# Side-chain changes in a nanobody against a TonB-dependent receptor-like protein

The target was the TonB-dependent receptor-like beta-barrel domain-containing protein of Siphonobacter sp. BAB-5385.

Target sequence: MGFDQDLNRKWSLNSRILYARFSYRSFAPSQGFALVQDAKFHLGKLSVTGRLAYFHTNDYDSRIYVYESDVLAAFSIPAYADVGWRSYLLVHYGFSKRWDGWLRLSRTQLLNQPTVGSGFDEIPYPYRTDVKVQLRYRW

Starting nanobody, numbered sequentially along the chain: EVKLVESGGGLVQPGGSLRLSCAASGSSFIFISMGWYRQTPGKQRDLVADISIQGGIYYGDSVKGRFTISRDNTKNTVYLQMNSLKPEDTAVYYCYGLLFNYERYWGQGTQVTVSS

The two are predicted to dock like this:
Amino acid sequence: MGFDQDLNRKWSLNSRILYARFSYRSFAPSQGFALVQDAKFHLGKLSVTGRLAYFHTNDYDSRIYVYESDVLAAFSIPAYADVGWRSYLLVHYGFSKRWDGWLRLSRTQLLNQPTVGSGFDEIPYPYRTDVKVQLRYRW
Amino acid sequence: EVKLVESGGGLVQPGGSLRLSCAASGSSFIFISMGWYRQTPGKQRDLVADISIQGGIYYGDSVKGRFTISRDNTKNTVYLQMNSLKPEDTAVYYCYGLLFNYERYWGQGTQVTVSS
Repeated sequence: MGFDQDLNRKWSLNSRILYARFSYRSFAPSQGFALVQDAKFHLGKLSVTGRLAYFHTNDYDSRIYVYESDVLAAFSIPAYADVGWRSYLLVHYGFSKRWDGWLRLSRTQLLNQPTVGSGFDEIPYPYRTDVKVQLRYRW
Repeated sequence: EVKLVESGGGLVQPGGSLRLSCAASGSSFIFISMGWYRQTPGKQRDLVADISIQGGIYYGDSVKGRFTISRDNTKNTVYLQMNSLKPEDTAVYYCYGLLFNYERYWGQGTQVTVSS
């Protein structure tokens, strides 16, 4: 279930409830949900996209893939799994007619796990913060 | 029609290594993730490893540090490098692909046997 609201010409809000159930043959069933709140702001050369999401899954089998806005020519569809919070902020700014740029900050905070990630990519903390910067020149 | 074809299973001694491959043939479906489940007789199927289209990786606890999953998106192929194999890794390994609509496609399975 999802709701999309345009509060005024500068702001846009979107609320979603996502549910996943995994049930196949002899597999143990698994289910999860996510509550996703997005907000977008536009003023002149500035665009800001923000997300705050809470997710709760029984295990990785009921993971929920949620599209996230990203820098130019990139897309992000992370899996929300276990129990925790996901947030990101994407800022786009037009410096001039030929230059613009993006800054993306994102964070995953797990509440029920001591580490983020798996295998060789495992982080020994229950949180992960990522930063992306992109610049574009148009000629 | 999309068809998943596994290869690389077999018999190996404890401590040995095997590399599983699974290729999707047919139309150009894009899988949001690909991975491997395994089933030991009399037990539930376990998720072994999963890799997303963006390279996000999950490993089951019993295989962490010993198995490595990788993916070649241009060939629509997933690989599982299995090192330091133990007798308890003996199972039928099933490849899968997950579509964006959450529909899963499964391979027929390949037997891996770890025995001295």

All structures and outcomes described here were predicted rather than measured, and real binding may differ.

## D50T

D50T amounted to a large setback in predicted binding. In the binder's CDR2, D50 had formed a salt bridge with target R63 and hydrogen bonds to target Y60 and Y65. The variant could not be placed reliably, but a shorter, uncharged threonine probably could not sustain this network. The starting design remained the template, the best design so far and the basis for the next variant.

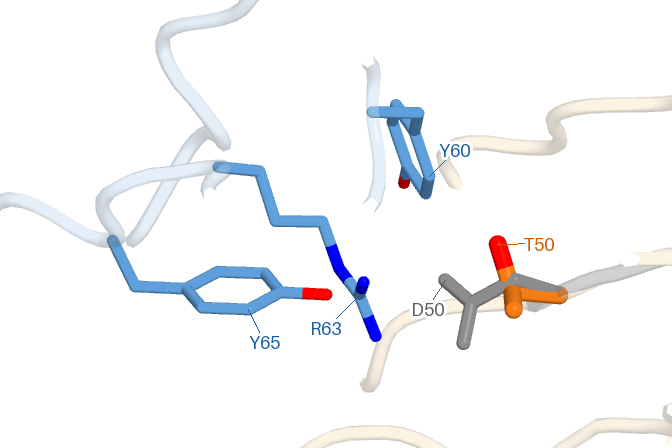
D50T laid onto the template's pose, with the old side chain gray, the new one orange, and target Y60, R63 and Y65 blue. These views use one predicted model apiece and draw its polar contacts as dashes; the text goes by what most predictions agree on, which may be fewer bonds.

## I32E

The I32E form was predicted to grip the target far less tightly. In CDR1, I32 had rested against target Y65. No dependable complex emerged with glutamate, perhaps because a charge was poorly suited to lying against an aromatic ring.

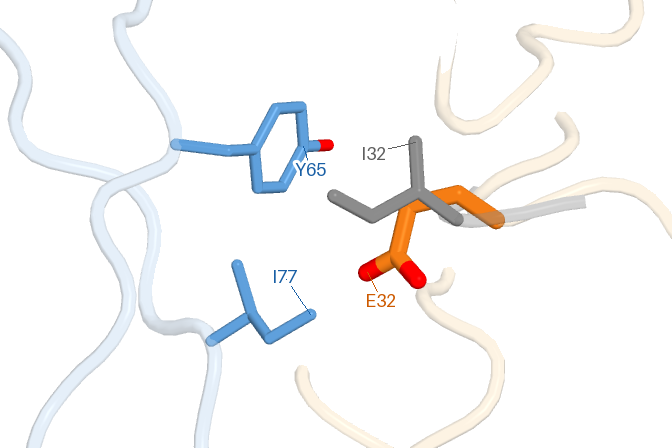
I32E beside target Y65 and I77.

## S52W+Y102M

After S52W+Y102M, the binder was expected to hold on much more loosely than the template. In CDR2, S52 had only grazed target Y65, whereas tryptophan lay against target Y65, I77 and P78 and hydrogen-bonded to the I77 backbone. In CDR3, methionine made only faint contacts and lost the hydrogen bond from Y102 to the target's Y65 backbone. Added contacts thus did not ensure improvement, although either change could have been responsible.

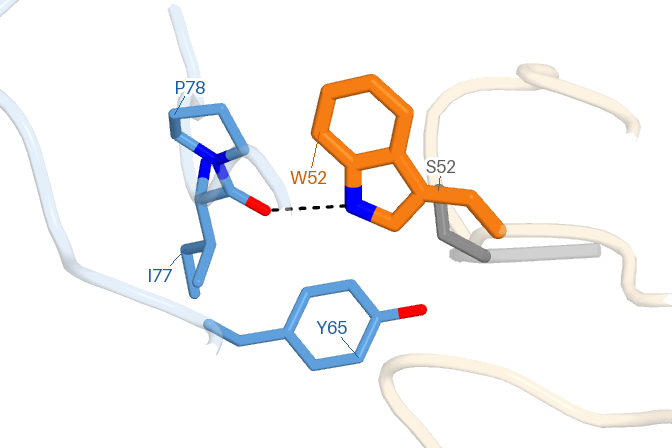
S52W with target Y65, I77 and P78.

## Y102I+R104V

Applied to the template, Y102I+R104V was predicted to be highly detrimental. Binder Y102 had bonded to the backbone of target Y65, while R104, also in CDR3, had touched target F22 and sat near the like charge of target R63. The variant had no trustworthy placement, suggesting that any relief of repulsion did not compensate for shortening both side chains.

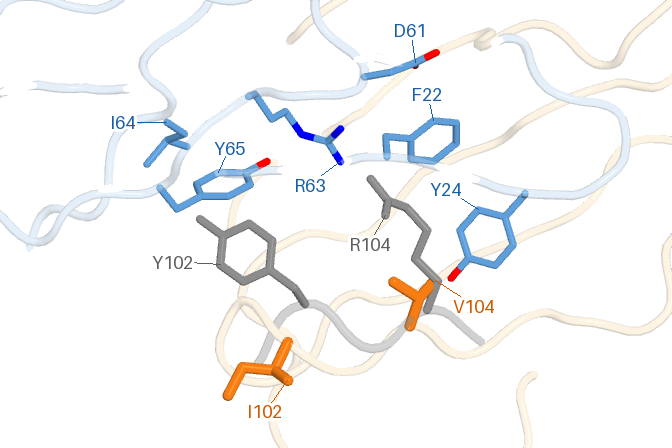
Y102I+R104V among target F22, Y24, D61, R63, I64 and Y65.

## Q54N+Y58N

Predicted affinity improved with Q54N+Y58N, which became the template. In CDR2, Q54 had hydrogen-bonded to the backbone of target F75 and I77, which the shorter asparagine only brushed. Binder Y58 had leaned on target Y60, whereas N58 both contacted and hydrogen-bonded to target Y60 and S118. These polar bonds may explain the gain, but neither change was tested alone.

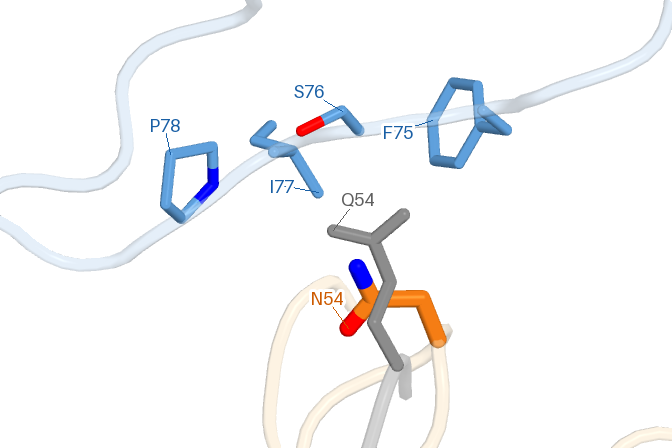
Q54N beside target F75, S76, I77 and P78.

## I32L+R104Y

The computed result of I32L+R104Y was a severe setback. Binder I32 had contacted target Y65 and I77, but leucine found no lasting partner. Binder Y104 packed against target F22, replacing the arginine's bond to the target's R21 backbone. Binder S33, Q39 and Y59 also lost hydrogen bonds, suggesting a wider disturbance.

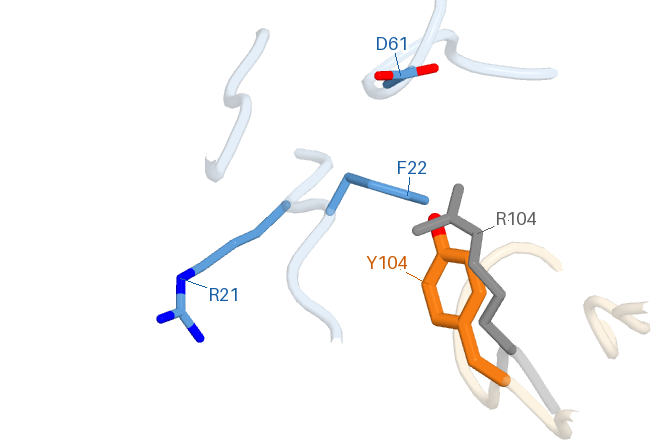
R104Y with target R21, F22 and D61.

## N54D+L98R

The N54D+L98R form had a much weaker modelled grip. Binder N54 had lightly touched target F75, S76 and I77, and L98 in CDR3 had lain against target Y65. Both changes brought charge to largely nonpolar surroundings, a plausible cost, though no reliable structure was available to confirm it.

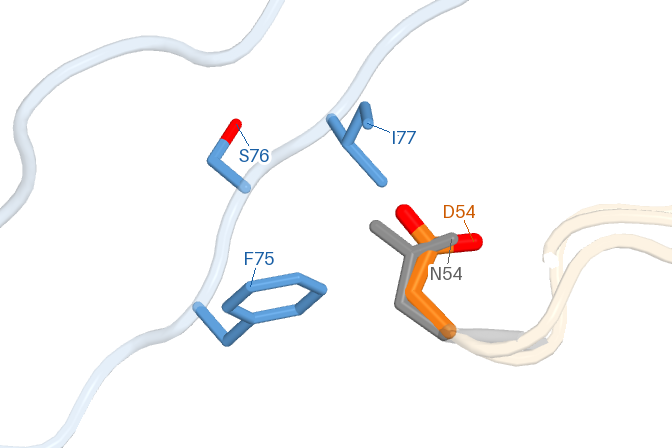
N54D superimposed on the template's pose, near target F75, S76 and I77.

## I32F+D50Y

With I32F+D50Y, the predicted hold was far looser than the template's, and the binder's position was uncertain. Binder I32 and D50 had both met target Y65, so larger rings may have crowded it. Tyrosine also lacked the charge to pair with target R63.

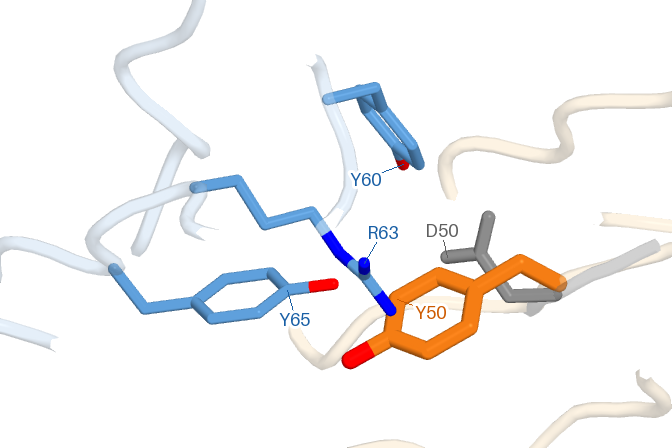
D50Y overlaid on the template's pose, with target Y60, R63 and Y65.

## I32V+R104Y

I32V+R104Y was predicted to benefit binding and was carried forward. Valine kept the contact with target Y65, while binder I53 took over the one with target I77. Binder Y104 gave up the arginine's bond to target R21, but packed against target F22 and hydrogen-bonded to the target's D61 backbone.

This variant differed from I32L+R104Y only at position 32, so valine was clearly preferred to leucine there. Its beta-branched shape, shared with isoleucine, may have fitted better against target Y65.

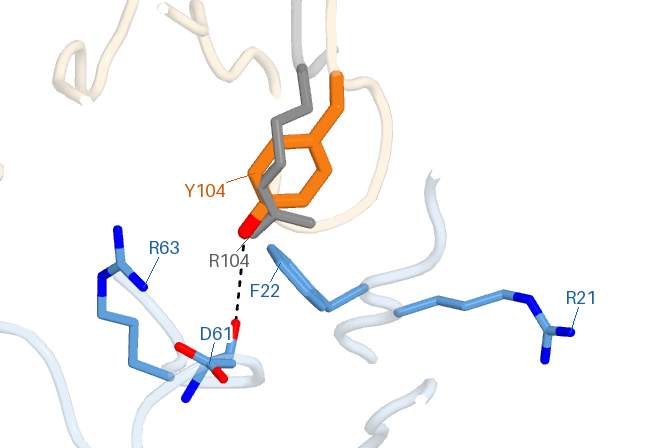
R104Y among target R21, F22, D61 and R63.

## N58F+Y104H

Expected affinity was badly compromised by N58F+Y104H. Binder F58 touched target Y60 and S118 but could not reproduce the asparagine's hydrogen bond to Y60. The smaller H104 scarcely reached target F22 and lost the bond to target D61. Either loss could have mattered.

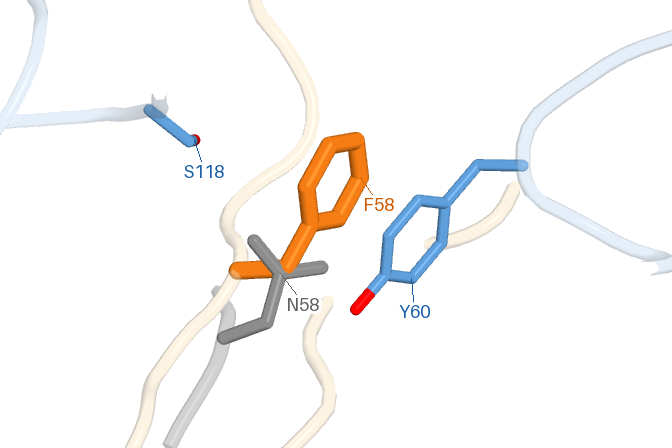
N58F beside target Y60 and S118.

## S52A

S52A yielded a predicted improvement and became the template. Serine had skimmed target Y65 and I77, and alanine skimmed only Y65, so direct contacts did not explain the gain. Removing the hydroxyl may have let nearby loops settle: binder N54 and F100 gained packing against target I77, and binder I53 moved to target F75, although binder N101 lost contacts.

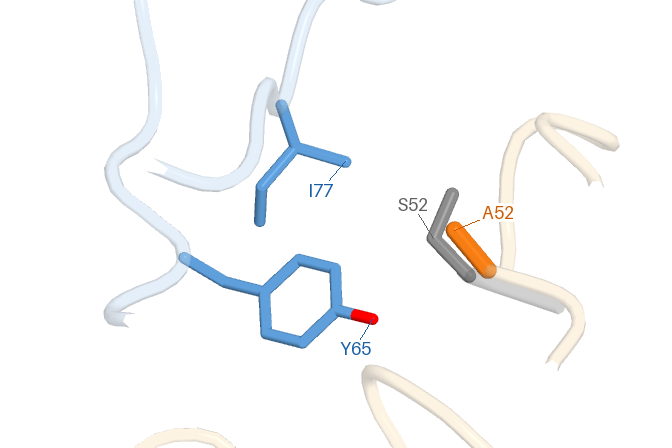
S52A near target Y65 and I77.

## N54W

The N54W form was computed to grip less tightly. In this template, binder N54 had packed against target F75 and I77 and hydrogen-bonded to the F75 backbone. Tryptophan kept only the packing, and binder I53 lost its contact with F75. A compact polar group apparently suited this site better.

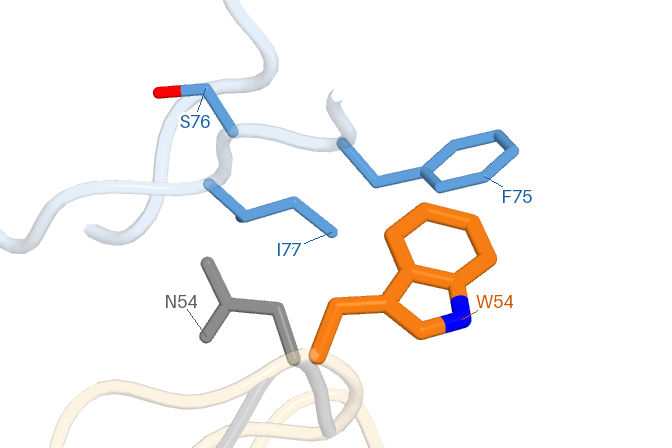
N54W with target F75, S76 and I77.

## D50F+Y102L

After D50F+Y102L, the modelled hold was much looser than the template's. The binder adopted a different pose, with F50 against target N112, Q113 and P114, and L102 against target W85, Q109, L111 and Y125. Losing the polar bonds of D50 and Y102 around target Y65 probably left the original arrangement unanchored.

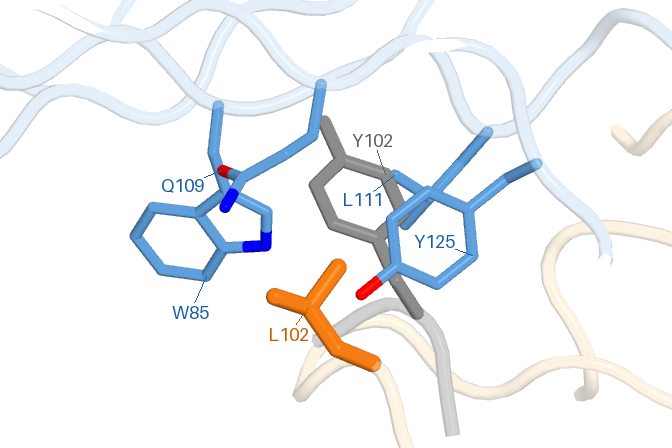
Y102L with the old binder laid onto the new pose, near target W85, Q109, L111 and Y125.

## D50E+L98I

On this template, D50E+L98I was predicted to be detrimental. Glutamate preserved the salt bridge to target R63 and the bonds to target Y60 and Y65, perhaps explaining why the decline was milder than in other variants that replaced D50. Isoleucine, however, only grazed target Y65, where leucine had packed. Either that loosening or the longer acid could have been costly.

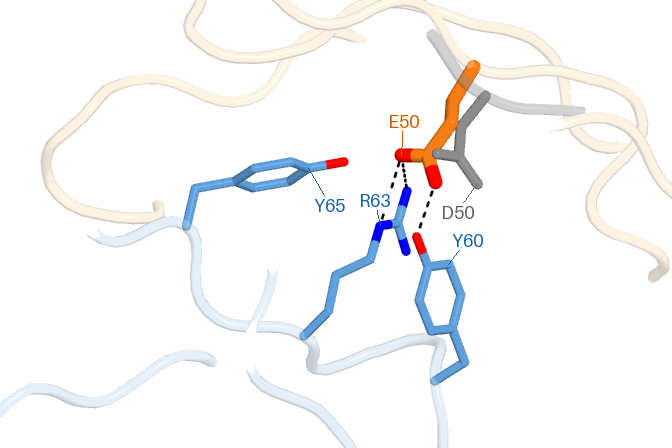
D50E among target Y60, R63 and Y65.

## S33Y+L98F

Computed affinity fell sharply with S33Y+L98F. In CDR1, Y33 exchanged the serine's hydrogen bond to target Y65 for one to the target's I77 backbone. Both new rings contacted Y65, as their predecessors had, but binder V32 lost its packing there and D50 its hydrogen bond. The added bulk seemingly displaced these neighbours.

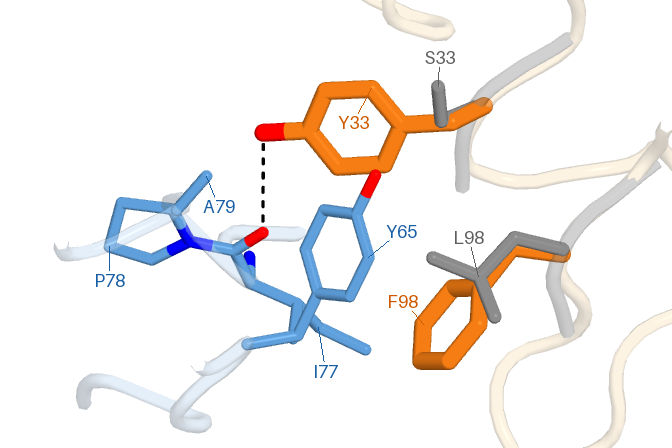
S33Y+L98F with the old binder laid onto the new pose, beside target Y65, I77, P78 and A79.

## D50M+Y102W

D50M+Y102W was a major predicted setback, with no convincing placement on the target. Methionine could not replace the aspartate's salt bridge to target R63. Tryptophan may also have fitted poorly where Y102 had contacted target L18, I64 and the Y65 backbone.

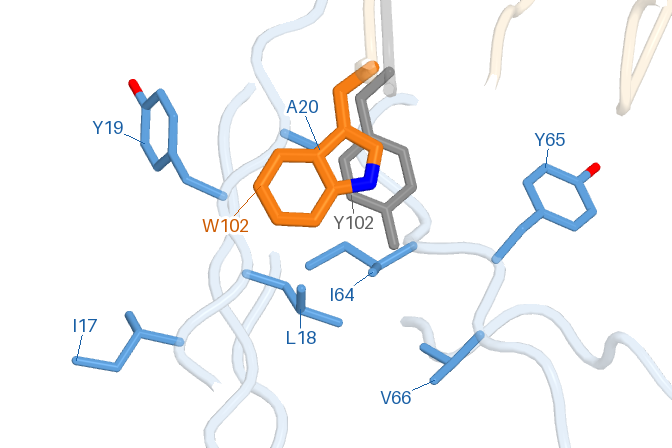
Y102W laid onto the template's pose, with nearby target residues including L18, I64 and Y65.

## D50F+Y59Q

The D50F+Y59Q form was expected to grip far less tightly, and its binding geometry was unresolved. In CDR2, Y59 had made only glancing contact with target S118. Removing the D50 network with target Y60, R63 and Y65 was therefore the likelier cause, though the changes were not separated.

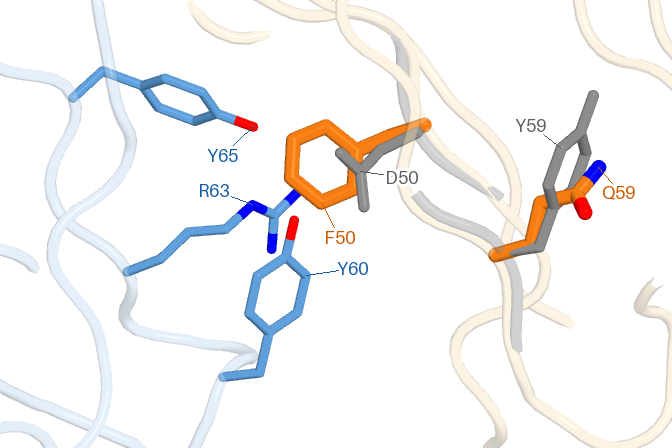
D50F+Y59Q superimposed on the template's pose, with target Y60, R63 and Y65.

## The resulting design

The best design carried I32V+S52A+Q54N+Y58N+R104Y. It was predicted to bind far better than the starting nanobody, through a confidently modelled interface.

Final sequence: EVKLVESGGGLVQPGGSLRLSCAASGSSFIFVSMGWYRQTPGKQRDLVADIAINGGINYGDSVKGRFTISRDNTKNTVYLQMNSLKPEDTAVYYCYGLLFNYEYYWGQGTQVTVSS

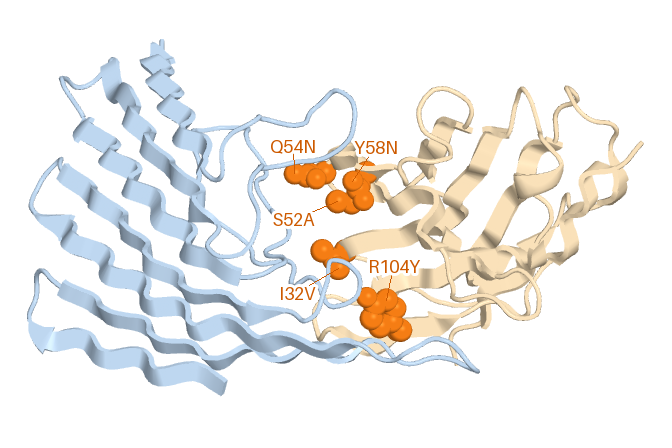
The whole final complex, with the target pale blue, the binder pale orange and side chains differing from the start as orange spheres.

The predictions favored a short acid at binder position 50, facing target Y60, R63 and Y65. Every variant lacking this aspartate fared worse, although only D50T changed it alone. Around target Y65, they favored modest, uncharged binder side chains: V32, S33, A52 and L98. Asparagine suited binder positions 54 and 58, bonding to the target's F75 backbone and Y60 respectively, while tyrosines at 102 and 104 combined packing with hydrogen bonds to the target's backbone. Binder framework residues Y37, R45 and W106 covered target F22 and F27 but were never varied.

The predictions disfavored leucine at binder position 32, tryptophan at 54, and variants that added bulk or charge around target Y65 or traded hydrogen bonds for nonpolar contact alone.